# Exploring a minibinder's interface with a YgjP-like metallopeptidase

Our starting design was a 92-residue minibinder modelled against a YgjP-like metallopeptidase domain-containing protein from Blautia. Its second helix and several strands lay against the target's N-terminal helical region, while its loops and first helix reached across a neighbouring surface rich in basic residues.

Target sequence: MQESDIRRFILERMDWIEEHRKTKGQNLPPWELYTGLEREAKKQECRMRLEKILPPVIQECEQKVGVHAEEWRLRDMKTRWGTCNVEKKRIWLNVWLAEYPRECLEYVVIHELVHLLERGHNRIFYGYMDVFYPQWKSVKTRLNSGAQP

Starting binder: QNESTATTSSGVRITRRRRDGNTYFFPRNASTGERLGALAITEDDRLYLYSPDDEDFDEEEILNNSFYDYEIPDYDELKDLLEAALDFVRSQ

Here is the predicted structure of the unmutated complex.
């Protein structure tokens, strides 16, 4: 991508952000309700809760997709529900998923496992999602408060 | 090259890295070296934000990890990162 193309892209996105800032803060996510020491205590509670819930969820989802991840980690991430290092087969999951219904956790787990089959968010990727977790569109909408451009 | 660095008049040191057709911006406070987050712009015109407050923030993980389909809850951080990226591009 040339420099002028990147400049134009950035300027267009800055305009987009100004429109979306007007709607920011209508519904606060769970972790925004916690501050300071309370936030750290709640995060640790969520971590312990997910550590108990995840092993059977992971086993079921790996069998369904037909893949195996080498490592799973819980992280406090502000802008991601999960991410996959395809080379290392390592998946990070957002610790705050503990505050959401189990189907949201299952969706993110399946989503990251599918990245072991298809790296990009393209027709092939969504084809896998349609097979392995057909309700993914409604769950994604519930999990996300809005889309970025 | 795949890496380039510039410092803005506002005291932000920005490293641009390129990987697999994607462009990444890693701003830091030029005086302290403090990380100010990261911004990725993909070849297919998508934008991804990484907060400096993320647990175990790591540039190499960002460069190697899959992108996510997720809405950013902090538009002020996104704006700051876009401004840093724009400052870098204008300095070239």
């Amino acid at each position: 991508m040339q420099e002028s193309d990147i400049r134009r892209f950035i300027l267009e996105r800055m305009d987009w952000i100004e429109e979306h800032r007007k709607t920011k803060g209508q519904n606060l996510p769970p972790w925004e309700l916690y501050t300071g020491l309370e936030r750290e205590a709640k995060k640790q509670e969520c971590r312990m809760r997910l550590e108990k819930i995840l092993p059977p969820v992971i086993q079921e989802c790996e069998q369904k997709v037909g893949v195996h991840a080498e490592e799973w980690r819980l992280r406090d991430m502000k802008t991601r529900w999960g991410t996959c290092n395809v080379e290392k087969k390592r998946i990070w999951l957002n610790v705050w998923l503990a505050e959401y219904p189990r189907e949201c956790l299952e969706y993110v787990v399946i989503h990251e496992l599918v990245h072991l089959l298809e790296r990009g968010h393209n027709r092939i990727f969504y084809g896998y999602m349609d097979v392995f977790y057909p309700q993914w569109k409604s769950v994604k909408t519930r999990l996300n408060s809005g889309a970025q451009p | 090259q795949n890496e380039s660095t510039a410092t803005t008049s506002s005291g932000v040191r920005i490293t641009r890295r390129r990987r697999d057709g994607n462009t990444y911006f890693f701003p830091r406070n030029a005086s302290t070296g403090e990380r100010l987050g990261a911004l990725a712009i993909t070849e297919d015109d998508r934008l991804y934000l990484y907060s400096p407050d993320d647990e175990d923030f790591d540039e190499e993980e960002i460069l190697n990890n899959s992108f996510y389909d997720y809405e950013i809850p902090d538009y002020d951080e996104l704006k700051d990162l876009l401004e840093a990226a724009l400052d870098f591009v204008r300095s070239q």

All the structures and binding outcomes here were estimated by computation, and none was measured.

## Trial 1: R46Y/V89H

The pair R46Y/V89H ranked far worse than the starting design. Binder position 46 only grazed the target's Phe9 before and after, and His89 rested against the target's Arg7 as valine had. Elsewhere, binder Asn65 lost a hydrogen bond and Tyr68 changed partners, but the contacts did not clearly explain so large a drop.

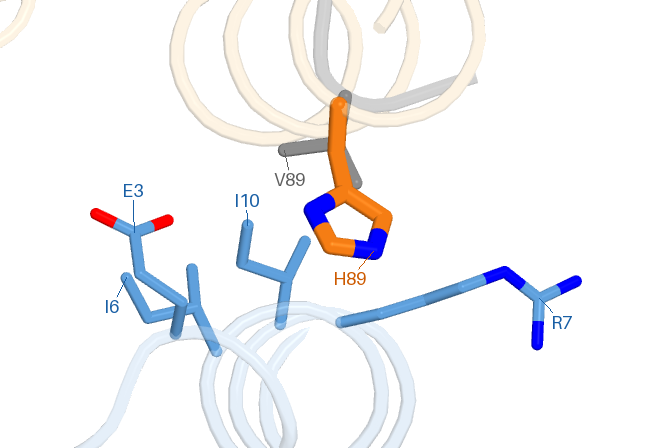
V89H near target Glu3, Ile6, Arg7 and Ile10, with the old side chain gray, the new one orange and the target's residues blue. Dashes in these pictures mark polar contacts in a single prediction; the text goes by what most predictions agree on, which may be fewer bonds.

## Trial 2: E55D/L86F

Combining E55D/L86F was expected to reduce affinity. Binder Asp55 kept its hydrogen bonds to the backbone of target Asp76 but lost the salt bridge to target Arg47, plausibly because aspartate is a carbon shorter. Binder Phe86 met the target's Ile10 and Leu11 as leucine had, although nearby strand contacts disappeared. Either substitution could have been responsible.

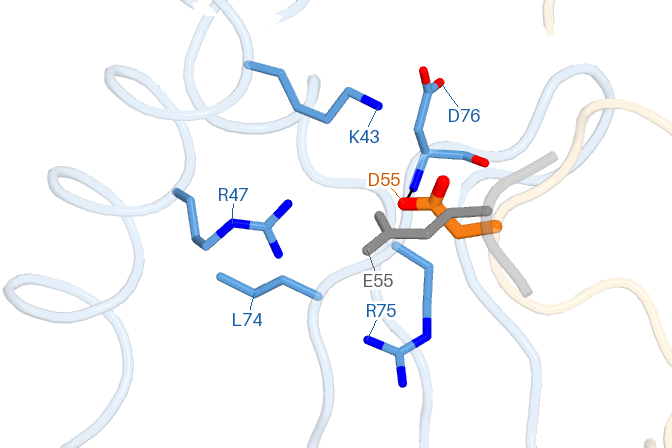
E55D beside target Arg47, Arg75 and Asp76.

## Trial 3: E61Q

On its own, E61Q ranked far worse. Glu61, in the binder's first helix, had formed salt bridges with the target's Lys88 and Arg90 and leaned against its Trp92. With glutamine, the binder could not be placed reliably. Glutamine is similar in size but neutral, which suggested that the charge mattered.

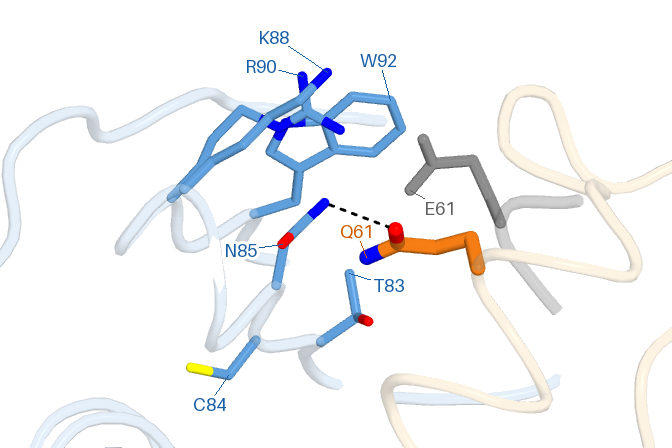
E61Q with target Lys88, Arg90 and Trp92.

## Trial 4: E71Y

E71Y was expected to give a stronger binder and became the best design so far. The binder's loop glutamate had only brushed target Asn144. Tyrosine lay against the target's Thr79 and Gln148, while its backbone hydrogen-bonded to Asn144. The ring probably made use of a surface that glutamate had left uncovered.

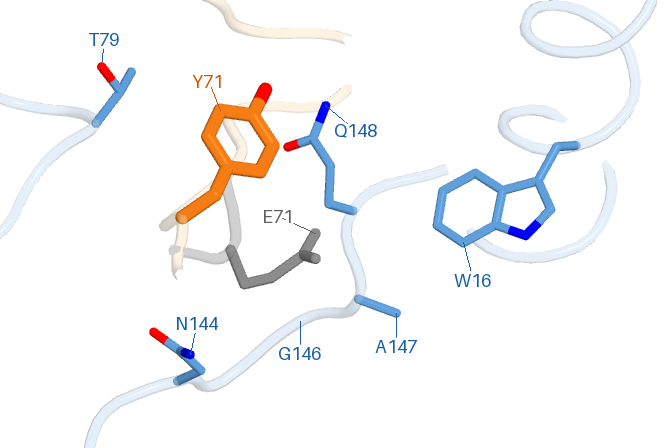
E71Y among target Thr79, Asn144 and Gln148.

## Trial 5: V89M

Adding V89M to the E71Y design left the ranking about the same, and it was not kept. Near the end of the binder's second helix, methionine exchanged valine's contact with target Arg7 for the target's Glu3 and Ile6, apparently an even trade.

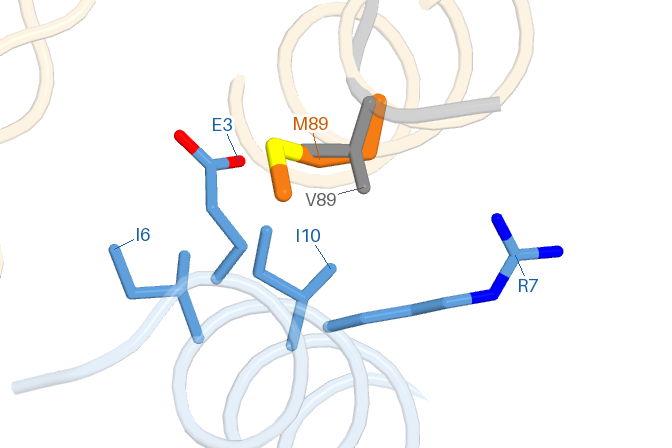
V89M near target Glu3, Ile6 and Arg7.

## Trial 6: E61D/Y70L

With E61D/Y70L, we had a design that ranked worse than the best so far. Binder Asp61 preserved the salt bridge to target Arg90. Binder Tyr70 had touched the target's Trp81 and Tyr107 and hydrogen-bonded to its Gly82 backbone, whereas leucine offered only a backbone hydrogen bond to target Asn144. Losing the ring was a plausible cost, though the substitutions were not separated.

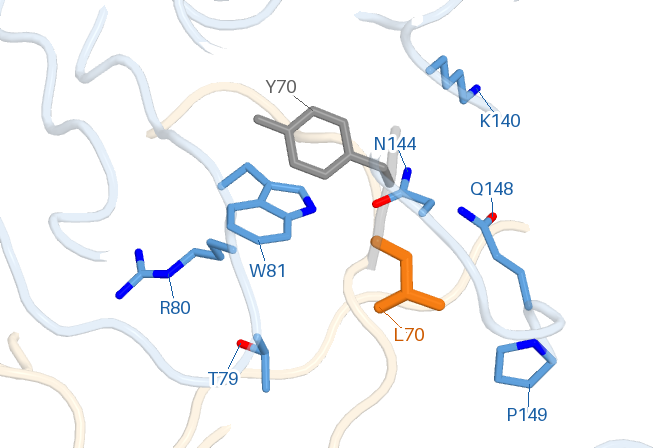
Y70L with target Thr79, Trp81 and Asn144.

## Trial 7: I41L/D56E

The I41L/D56E variant was expected to be a weaker binder. On a binder strand, Ile41 had contacted the target's Met1, Phe9 and Ile10, but leucine, which branches differently, kept only Phe9. Binder Glu56 retained the salt bridge to target Arg75 and added one to target Arg73. The lost hydrophobic fit may have outweighed that extra charge pairing.

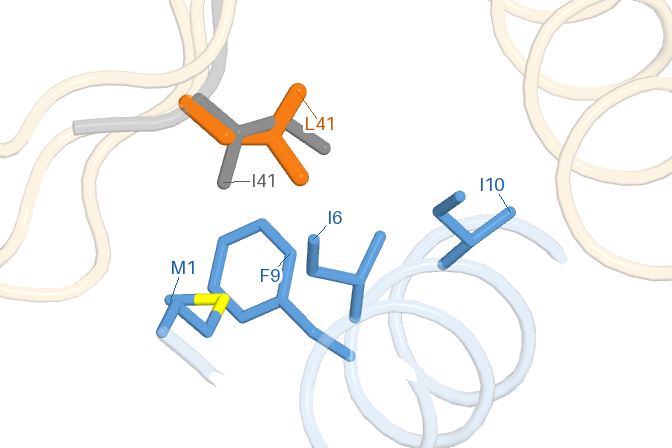
I41L beside target Met1, Phe9 and Ile10.

## Trial 8: E55D/D69Y

E55D/D69Y was expected to reduce affinity greatly. Shortening binder Glu55 again removed the salt bridge to target Arg47. Binder Asp69 had paired with the target's Lys140, hydrogen-bonded to its Tyr126 and touched its His121, while tyrosine merely skimmed the target's Thr79 and Asn144. Both losses of polar anchoring could have contributed.

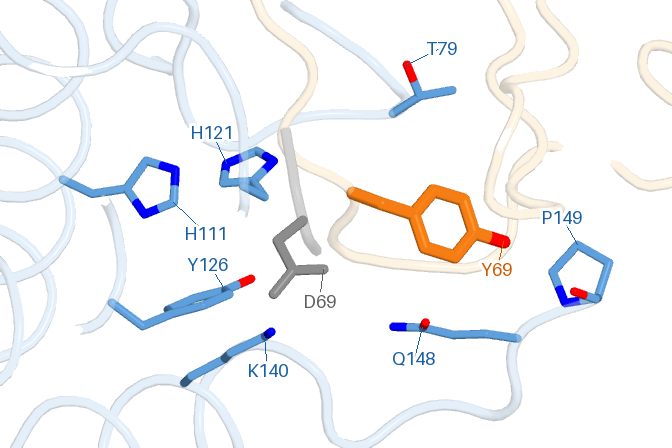
D69Y among target His121, Tyr126 and Lys140.

## Trial 9: R46H/Y75R

The design carrying R46H/Y75R ranked far worse. Binder position 46 stayed at the fringe of the interface. In the binder's second helix, Tyr75 had nestled against the target's Trp16, Ile17 and Arg21. Arginine instead met the target's His20, Arg21 and Lys24, hydrogen-bonding to the Arg21 backbone but bringing like charges together. Repulsion and lost hydrophobic contact were possible causes, although Y75R was not tested alone.

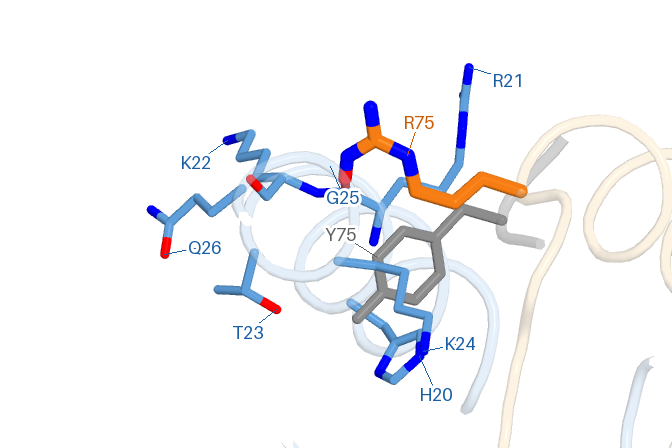
Y75R near target His20, Arg21 and Lys24.

## Trial 10: I72G/P73F

Together, I72G/P73F were expected to enhance affinity, and they joined E71Y in the best design so far. Binder Gly72 gave up isoleucine's contact with target Trp81. Where proline had touched target Gly146, binder Phe73 reached the target's Trp16, Ala147 and Pro149 and made a backbone hydrogen bond with its Asn27. The binder's Tyr68 and Tyr71 also gained hydrogen bonds to target Thr79. A more flexible loop may have let the rings settle, but the credit belonged to the pair.

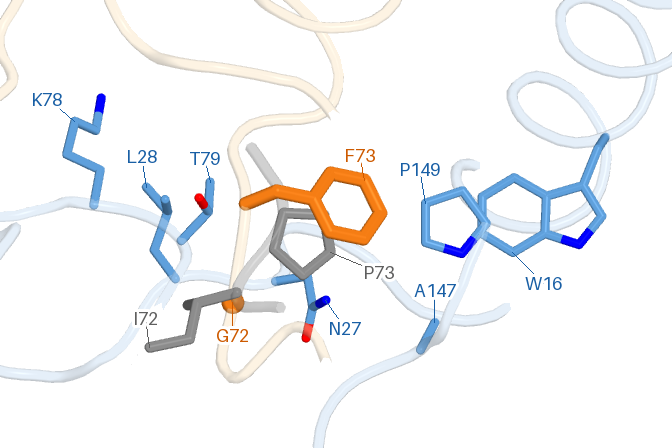
I72G/P73F with target Trp16, Asn27, Ala147 and Pro149.

## Trial 11: E61H

E61H ranked far worse than that updated design. Binder Glu61 had been paired with the target's Arg90 and resting against its Trp92, and histidine left the binder without a dependable predicted placement. Glutamine and a largely neutral histidine had now behaved alike, while aspartate had kept the salt bridge, pointing to a need for negative charge.

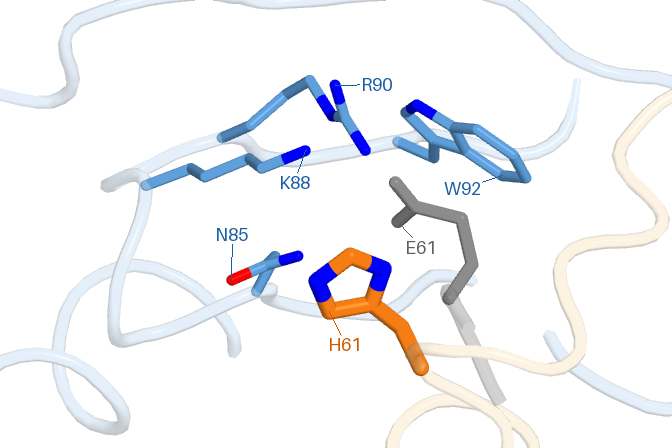
E61H laid onto the earlier design's pose, beside target Lys88, Arg90 and Trp92.

## Trial 12: L49M/L78H

L49M/L78H was expected to make a much weaker binder. Binder Met49 kept the backbone hydrogen bond to target Thr79 but lost leucine's close packing there. Binder Leu78 had sat against the target's Ile17 and Pro149, and histidine engaged neither. The whole binder shifted, shedding strand contacts. A polar ring probably suited that hydrophobic spot poorly, though methionine may have contributed.

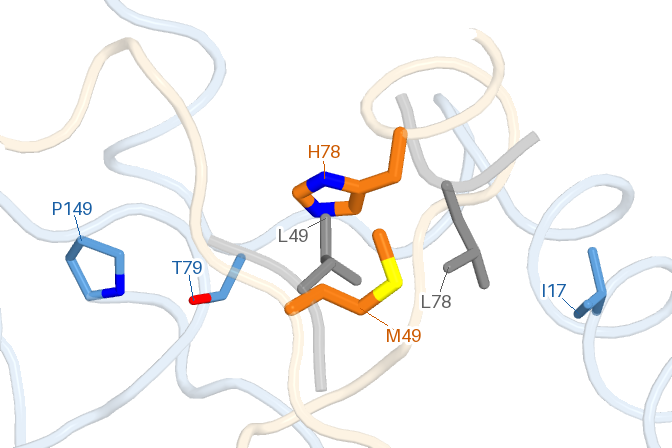
L49M/L78H with target Ile17, Thr79 and Pro149.

## Trial 13: E83K

The charge reversal E83K left predicted affinity essentially unchanged and was set aside. Glu83, on the binder's second helix, had touched target Met14, whereas lysine found no consistent partner. That contact appeared dispensable.

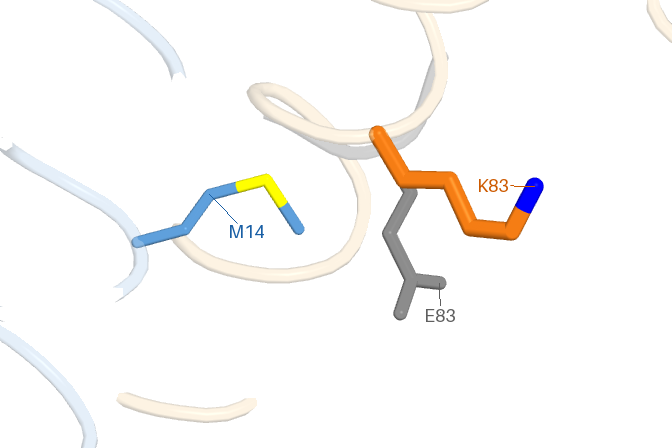
E83K beside target Met14.

## Trial 14: N65Q/E83K

N65Q/E83K ranked better, and both substitutions were carried forward. In a binder loop, Asn65 had lain along the target's Thr83, Cys84 and Asn85. The longer glutamine kept the Thr83 contact and hydrogen-bonded to target Arg80, while binder Ser66 gained a hydrogen bond to Thr83. Binder Lys83 again had no lasting partner. Because E83K alone had been neutral, N65Q was the likely source of the gain.

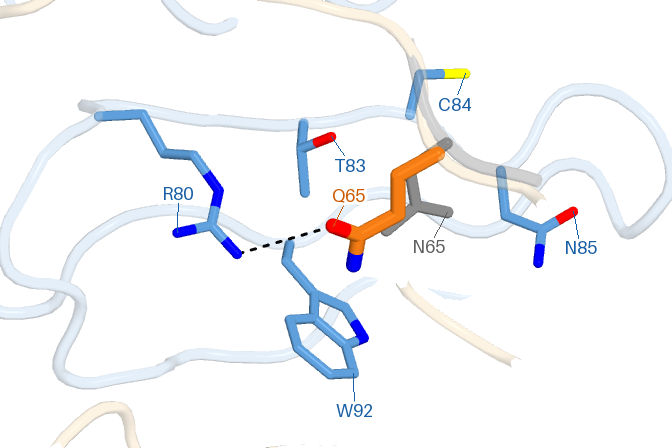
N65Q among target Arg80, Thr83, Cys84 and Asn85.

## Trial 15: L47A

Relative to the new best design so far, L47A was expected to reduce affinity. From its binder strand, leucine had spanned the target's Phe9 and Arg13, but alanine reached only Phe9. Contacts rearranged elsewhere, apparently without making up for the smaller side chain.

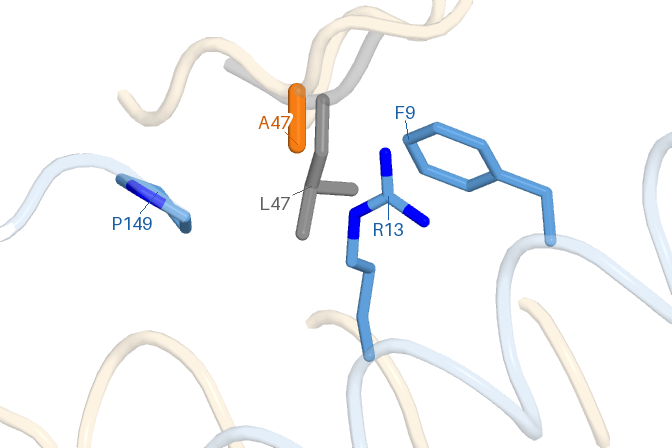
L47A near target Phe9 and Arg13.

## Trial 16: D74N

D74N ranked about the same and was not adopted. The binder's loop aspartate had made only glancing contact with target Gln26, and asparagine made none consistently. Removing a charge seemed to matter little where it had no salt bridge to lose.

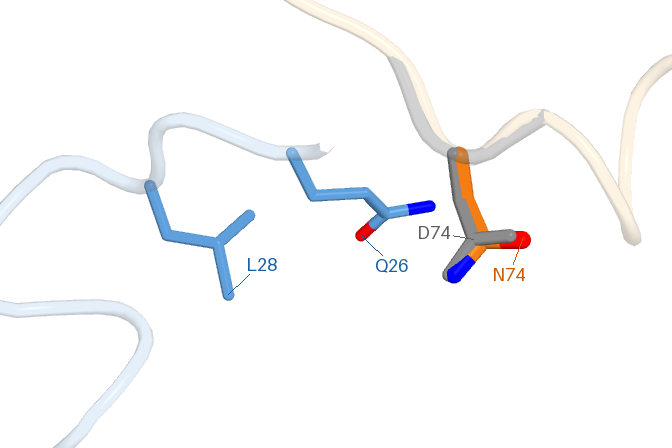
D74N with target Gln26 and Leu28.

## The resulting design: N65Q/E71Y/I72G/P73F/E83K

The overall best design came from trial 14. It ranked far better than the start, and its interface was predicted with confidence.

Final binder: QNESTATTSSGVRITRRRRDGNTYFFPRNASTGERLGALAITEDDRLYLYSPDDEDFDEEEILNQSFYDYYGFDYDELKDLLKAALDFVRSQ

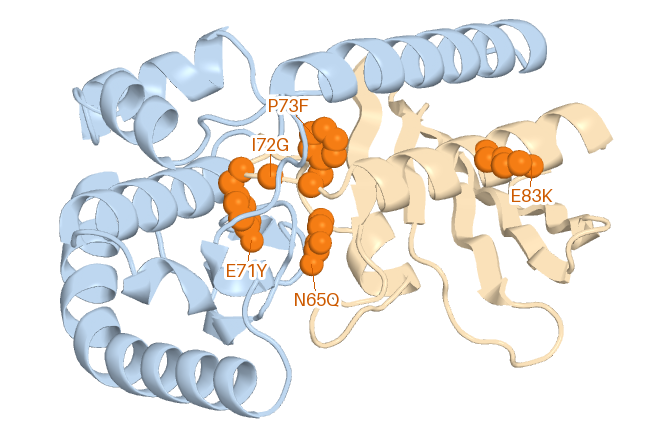
The whole final complex, with the target pale blue, the binder pale orange and the side chains that differ from the start as orange spheres.

So what did this target want from a binder? The predictions favored acidic side chains facing its basic ones: binder Glu61 at target Arg90 most clearly, and probably binder Glu55 at target Arg47 and binder Asp69 at target Lys140.

In the long loop, they favored glutamine at binder position 65, reaching target Arg80, and tyrosine at 71, which ended up against the target's Pro29, Trp31 and Lys78 through Trp81. They also favored binder Gly72 together with Phe73, whose ring met the target's Trp16 and Pro149.

Along the target's N-terminal helical region, the predictions favored keeping the binder's hydrophobic Leu47 and, on the less direct evidence of paired substitutions, Ile41, Tyr75 and Leu78. They argued against neutralizing binder position 61 or trimming 47, and more tentatively against shortening 55, replacing Asp69 or Tyr70, placing positive charge beside target Arg21, or putting a polar side chain at binder position 78.